# Editing a nanobody against phosphoglycerate mutase

The target is phosphoglycerate mutase from Candidatus Woesebacteria: MIFYLFRHGDTYCSKYGYPYGKQIESAEIIHDGVSQAKEIAAKLDKEEVGVIYSSPIKRCVQTVEIIKKEVPAIEVVFSQRLEEEKVSRGLENLKDLTQRIKAFLDEIKTVESEKVGVCSHGWPLAVIIAILKKRNILKFDLSNYPKCGELVLIDTE

The starting nanobody, numbered sequentially along its chain: QVQLVESGGGSVQAGGSLRLSCAASGSTFPILTYGWFRQAPGKEREGVAALNLIDGKTYYADSVKGRFTVSLDNAKNTVYLQMNSLKPEDTALYYCAAYHEPVYGPRHPDDAYYWGQGTQVTVSA

The predicted pose of the binder on its target:
């Protein structure tokens, strides 16, 4: 299976480096984020990716809606397991985050698709990258923290 | 939970230097940004410096730019604030802060998730 990993398009917070705070669920992508989503859509279309699994958080929804508009044949499936980390809010710990990401990966291993897109946030994607590269998440390599507009490709076979 | 412990404060004459340390412990979830803040008597806490570990960039308030330098010792999980050419206006209680998010530039105190208890810096004329 080949994974095509990407964050939502840029928001004001991600572009200018602000914590989301109270806007963690409501923050919207900005004009640069729209352009990023269109560029990702073109790459996914060229690679013939047929499905995207996405976080249901607003900035991810907006990103995959743009991609769906650019490439109508792509199926979008939402998963709450792909939501942003809740460790900073005291609603989960690193073990809980890792477990929900492992559960997501175990679920999609049963699908027949050879190429899967994943739209999520910085920390869930960093955990996915660590798991797929067989790295210790406790010794997290900061190069695994993806940027908005970046498409990270991981071939597991 | 992240615990932050500042040290290295003290008294110095104007034009002198001090090096503050902030040791981070207790978290299994990585820190992506360290911040330094200060609070002078009777004033609000203000952002002084930040170190973003994702891009490796350092950021400074205009009032300290060129005089202060932030750095990290990854092996010790300790961030430093080197303060040179100190002025009486730099007299304050200095705080370390940490974020699980990339942050660009010094921020308002409301934005930090974790705080140390502070270390006093006093600069005499």

Every structure and binding effect described here is computed, not measured.

## CDR1 and CDR3 at the target's aromatic residues

The P30I+R107V variant of the binder is predicted to lose much of its affinity. In the starting design, P30 in CDR1 rests on target W123. R107 in CDR3 lies against target Y18, hydrogen-bonding to it and to the backbone of Y16 and G17. The candidate cannot be placed reliably on the target, but valine's short, nonpolar side chain cannot replace arginine's hydrogen bonds, which is a plausible cost. The start remains the working design.

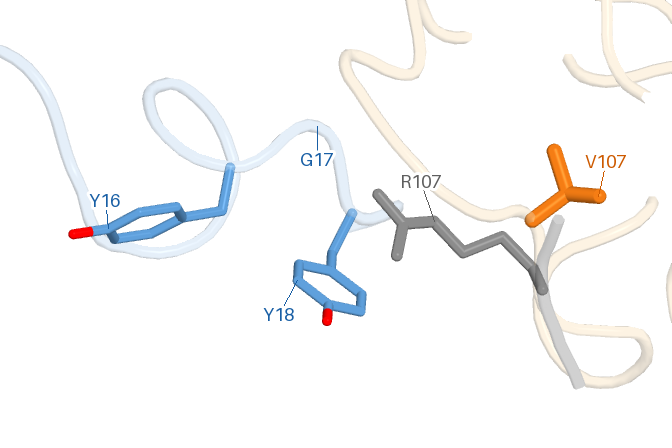
R107V, laid onto the earlier design's pose beside target Y16, G17 and Y18, with the old side chain gray, the new one orange and target residues blue. The close-ups each come from a single predicted structure, whose polar contacts are dashed; the text follows the consensus of the predictions, so the two can differ.

In the P102A+Y113L variant, the binder's modelled hold on the target is far weaker. Both positions are in CDR3, where P102 ordinarily meets target Y145 and Y113 meets target S88. The new contacts are uncertain. Alanine may loosen a loop that proline holds in shape, while leucine gives up a flat ring, and either could contribute.

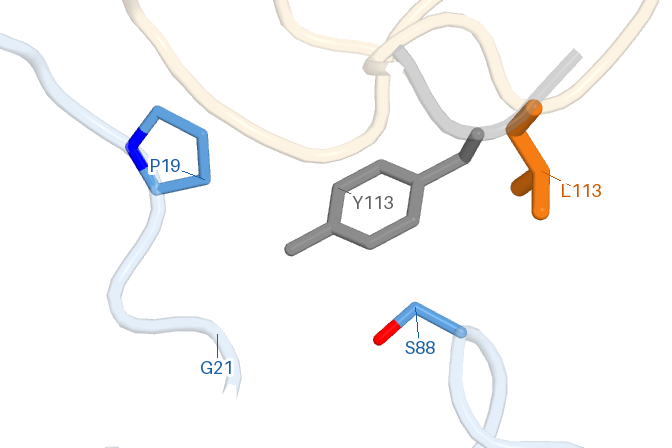
Y113L beside target P19, G21 and S88.

In the presence of T28D+P102L, predicted binding appears diminished. T28 in CDR1 only grazes target L94 and L138, and aspartate settles more closely against L94, though a charge gains little from a hydrocarbon neighbour. L102 merely brushes target G17, Y18 and Y145, whereas proline sits firmly against Y145. A larger side chain does not guarantee better packing, and neither edit is kept.

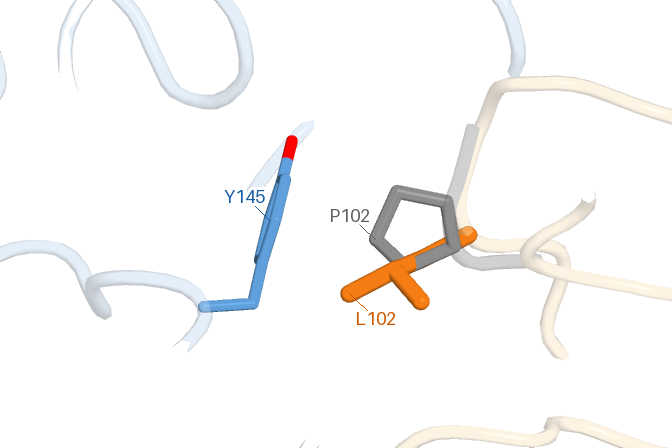
P102L beside target Y145.

The P30I+Y104T variant is expected to keep roughly the same affinity. I30 reaches target V87 as well as W123, but its binder neighbour F29 loses touch with target E85, V87 and L97. In CDR3, T104 trades tyrosine's packing against target K15 and Y16 for a hydrogen bond to the Y16 backbone, and retains the main-chain bond to G17. Gains and losses may cancel, and the working design stays as it is. Since P30I is tolerated here, R107V becomes the likelier cause of the first candidate's loss.

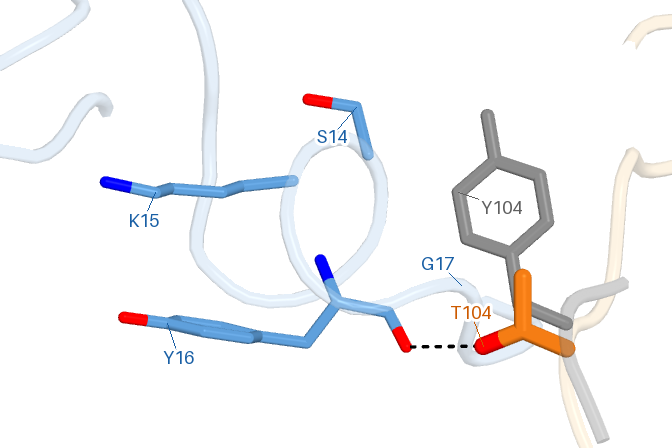
Y104T beside target S14, K15, Y16 and G17.

With D111Y+Y113W, the binder's computed hold is weaker. Both CDR3 positions keep their target partners, P19 for 111 and S88 for 113, and the tryptophan also reaches P19. However, the binder shifts, and its Y99, E101 and V103 all leave P19. Binder L32 gains target L142, and binder E101 gains a hydrogen bond to target Y145 but also comes close to the like charge of target E84. The larger rings seem to win their place at the expense of the rest of the loop.

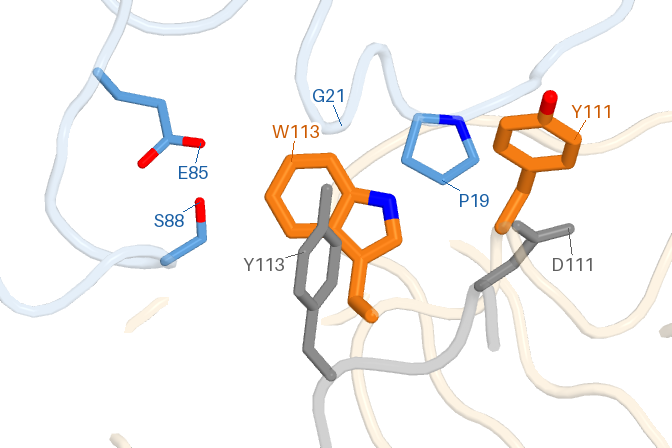
D111Y+Y113W beside target P19, G21, E85 and S88.

## Around target L94, W123 and L142

With T28S+L53V present, modelled binding appears greatly diminished. T28 has only glancing contact with target L94 and L138, while L53 in CDR2 leans on target L142. Each edit removes a carbon, and no dependable structure shows the result. Valine may be too short to reach L142, but its effect cannot be separated from that of the serine.

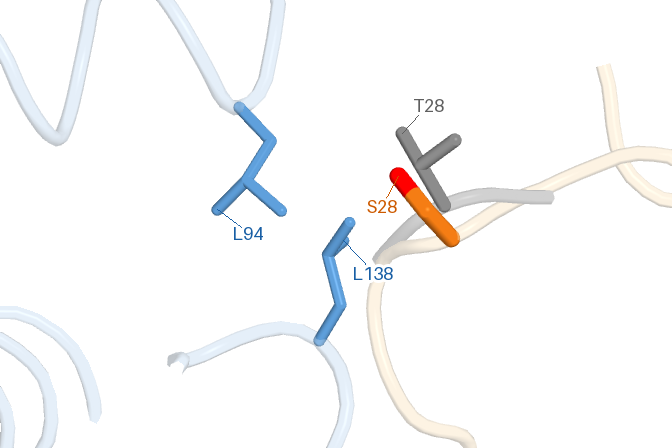
T28S beside target L94 and L138.

The L32F+Y113F variant suffers a large predicted loss of affinity. L32 in CDR1 fits against target W123 and Y145, where a rigid phenyl ring may be too bulky. At binder position 113, beside target S88, phenylalanine keeps the ring but drops the hydroxyl. The candidate's placement is unresolved, so crowding and lost polarity both remain possible explanations.

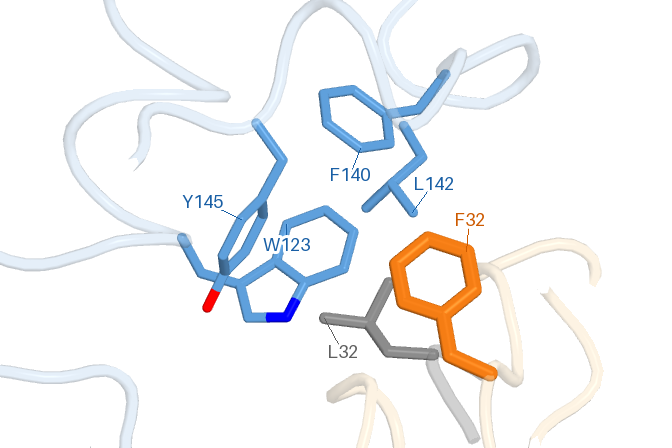
L32F among target W123, F140, L142 and Y145.

## The middle of CDR3 and the neighbouring loops

In the P102G+V103G variant, the binder's hold is predicted to be weaker. The working design sets P102 against target Y145 and V103 against target P19. Glycines remove both side chains and allow the backbone many more conformations. No trustworthy arrangement emerges, but a loop with less packing surface and more freedom to lose on binding would fit the result.

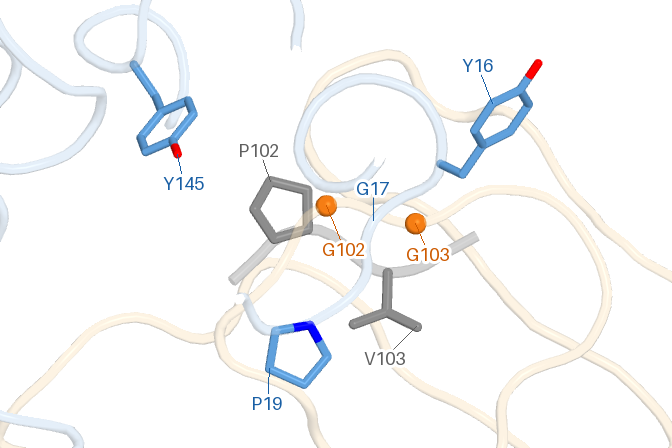
P102G+V103G beside target Y16, G17, P19 and Y145.

In the presence of L32F+V103P, computed binding falls sharply. The original side chains meet target W123 and Y145 from position 32 and target P19 from position 103; where their replacements sit is unclear. Proline may force an unsuitable bend in CDR3. Both candidates containing L32F fare badly, which casts suspicion on that edit without isolating it.

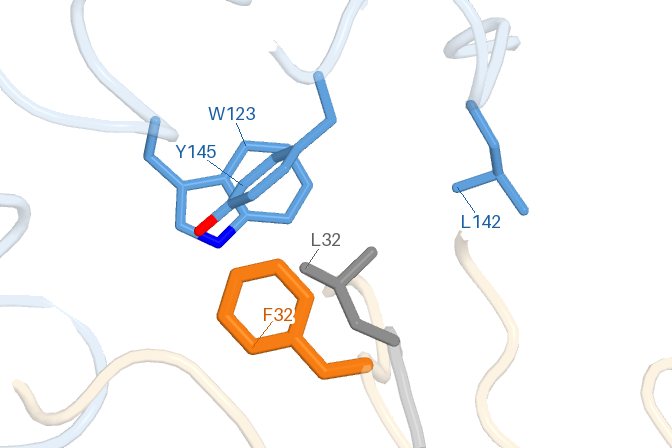
L32F, laid onto the earlier design's pose beside target W123, L142 and Y145.

The T28W+E101W variant loses a great deal of predicted affinity. One tryptophan replaces a small residue at the fringe of target L94 and L138. The other replaces a CDR3 glutamate that lies against target P19 and hydrogen-bonds to the backbone of Y20. Tryptophan cannot accept a hydrogen bond as a carboxylate does, and its bulk may fit neither site, although there is no reliable complex to confirm this.

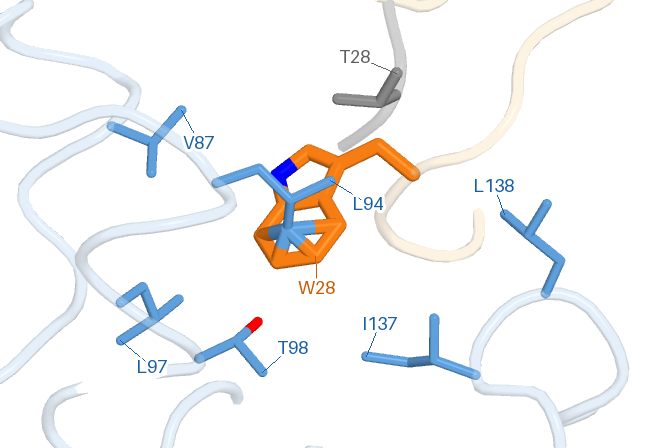
T28W near target V87, L94, L97, I137 and L138.

In the L53R+I54N variant, the modelled hold is much weaker. Both original CDR2 residues cover target L142, and I54 also touches Y145. The candidate has no well-defined position on the target. A likely difficulty is that arginine and asparagine would have to shed water to cover a leucine that offers no hydrogen bonds in return.

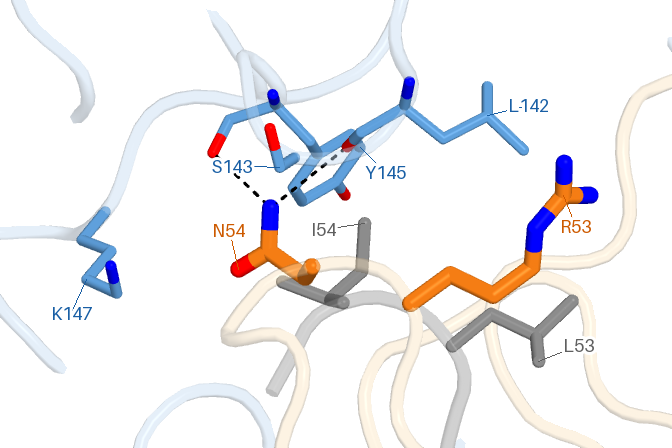
L53R+I54N beside target L142, S143, Y145 and K147.

With H100V+E101W, predicted binding appears reduced. H100 in CDR3 rests on target S88 and has a backbone hydrogen bond with target W123, while binder E101 engages target P19 and Y20. Both edits replace polar side chains with largely hydrophobic ones whose contacts cannot be assigned. E101W again accompanies a loss, consistent with a useful role for the glutamate's bond to Y20.

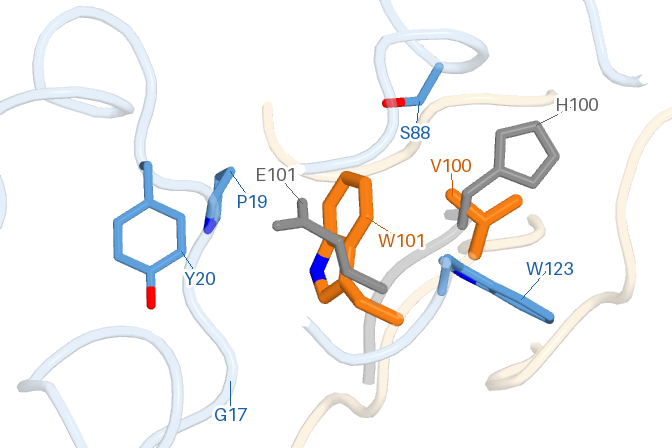
H100V+E101W among target G17, P19, Y20, S88 and W123.

## Along target S14 to G21

The Y99S+Y113D variant is computed to lose affinity heavily. These CDR3 tyrosines lie against target P19 and S88, respectively. Aromatic rings often pack well on proline, and neither serine nor aspartate offers a comparable surface. Lost packing is a reasonable guess, since the candidate's own geometry is uncertain. The working design is still the starting sequence.

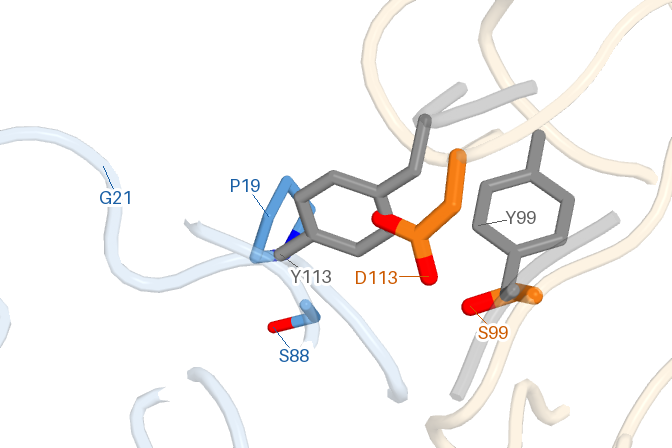
Y99S+Y113D beside target P19, G21 and S88.

In the V103I+G105Q variant, the binder's predicted hold is stronger. I103 keeps valine's contact with target P19 and extends to G17 and Y18. G105 has no steady partner, whereas Q105 lies against target Y18, hydrogen-bonds to it, and pairs its backbone with that of G17. Elsewhere in CDR3, Y99 loses target P19 and R107 loses its bond to target G17. Fuller coverage of this target loop apparently outweighs those losses, and both edits enter the working design.

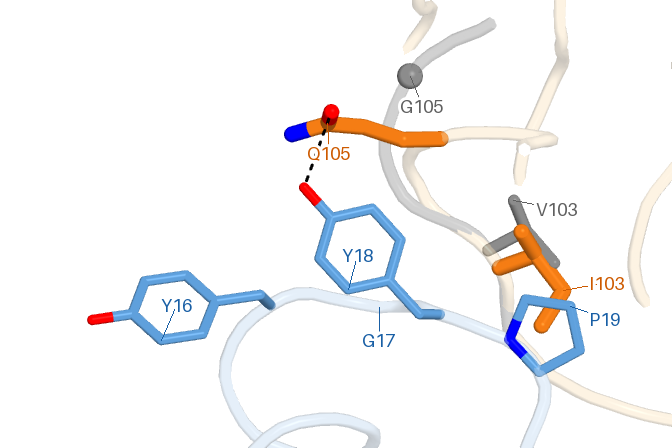
V103I+G105Q beside target Y16, G17, Y18 and P19.

In the presence of Y104R+P109S, modelled binding appears enhanced over the updated working design. There, Y104 rests against target G17 and shares a main-chain hydrogen bond with it. Arginine preserves both interactions and adds hydrogen bonds to the backbone of target S14 and K15. These lie near the end of a helix, where exposed carbonyls can suit a long, positively charged donor. Binder position 109 has no steady contact before or after, so the contacts point to arginine, though serine could affect the shape of CDR3. Both edits are carried forward.

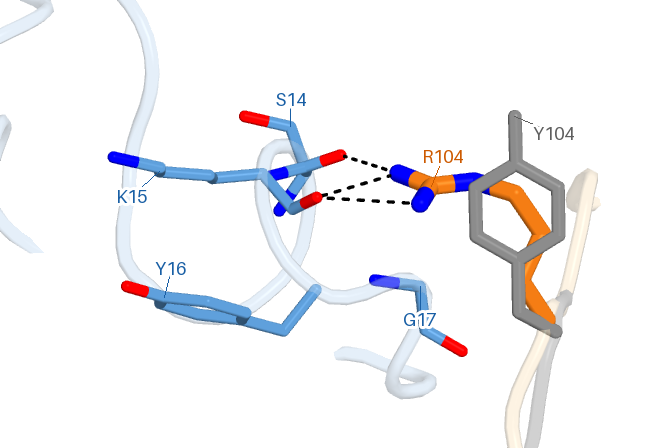
Y104R beside target S14, K15, Y16 and G17.

## Around target E85, V87 and S88

The P30M+Y113H variant gains predicted affinity. In the working design, P30 touches target W123 and F140. Methionine instead spans target E85, V87 and W123, with a backbone hydrogen bond to W123. Binder F29 gives up target E85, V87 and L97 and picks up L138. H113 keeps tyrosine's contact with target S88, while binder H100 now meets target E85 and hydrogen-bonds to it.

The earlier P30I+Y104T candidate costs F29 the same contacts without a net benefit. Methionine's longer, flexible chain may fill that space better, or the smaller ring at 113 may help CDR3 settle. The edits share the credit, and both are kept.

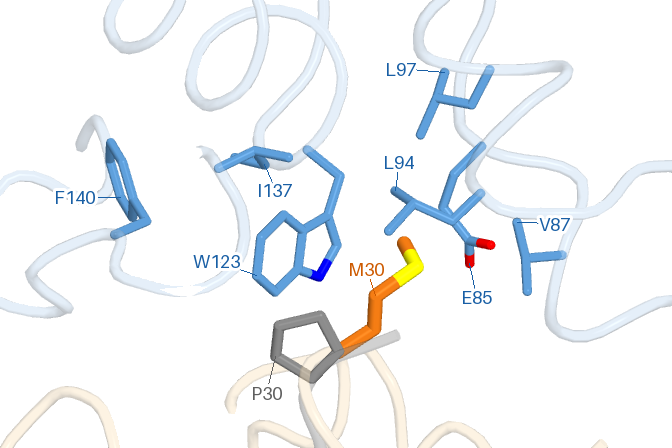
P30M among target residues including E85, V87, W123 and F140.

## The interface as a whole

The best design carries P30M+V103I+Y104R+G105Q+P109S+Y113H. It is predicted to bind far better than the start, and its interface is modelled with confidence.

Its sequence is: QVQLVESGGGSVQAGGSLRLSCAASGSTFMILTYGWFRQAPGKEREGVAALNLIDGKTYYADSVKGRFTVSLDNAKNTVYLQMNSLKPEDTALYYCAAYHEPIRQPRHSDDAHYWGQGTQVTVSA

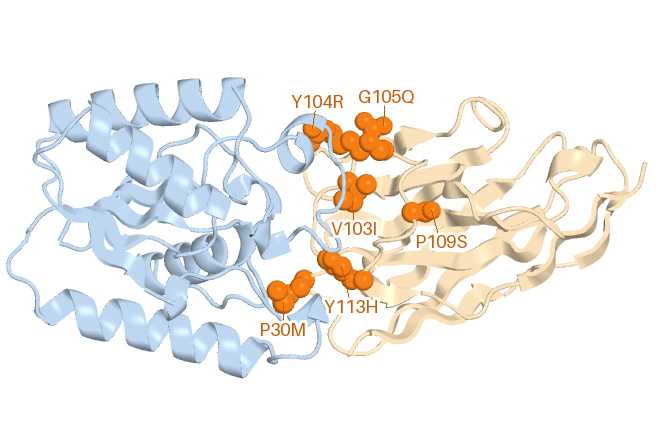
The final complex, with the target pale blue, the binder pale orange and side chains that differ from the start as orange spheres.

The predictions favor hydrophobic side chains from CDR1 and CDR2 around target W123. Binder F29 supplies a ring against target L94, W123, I137 and L138, and a flexible M30 reaches across to target E85 and V87. The aliphatic L32 and I54 of the binder cover target L142 and Y145.

From CDR3, they favor close packing combined with hydrogen bonds to the target's backbone. Binder Y99, I103, H108 and D111 gather around target P19. In the final complex, the long donors R104 and Q105 bond to the target backbone from S14 to Y16, and the acceptor E101 bonds to it at Y20. The polar rings of binder H100 and H113 sit against target S88, with H100 also bonding to E85.

The predictions discourage polar replacements for the CDR2 pair at 53 and 54, phenylalanine at 32, tryptophan at 101, and enlarging 111 and 113 together. Every candidate that replaces P102 also fares worse, as do those that shorten Y99, L53 or R107, although the last two make no steady contact in the final complex. Because all edits come in pairs, these preferences are best supported for the combinations tried.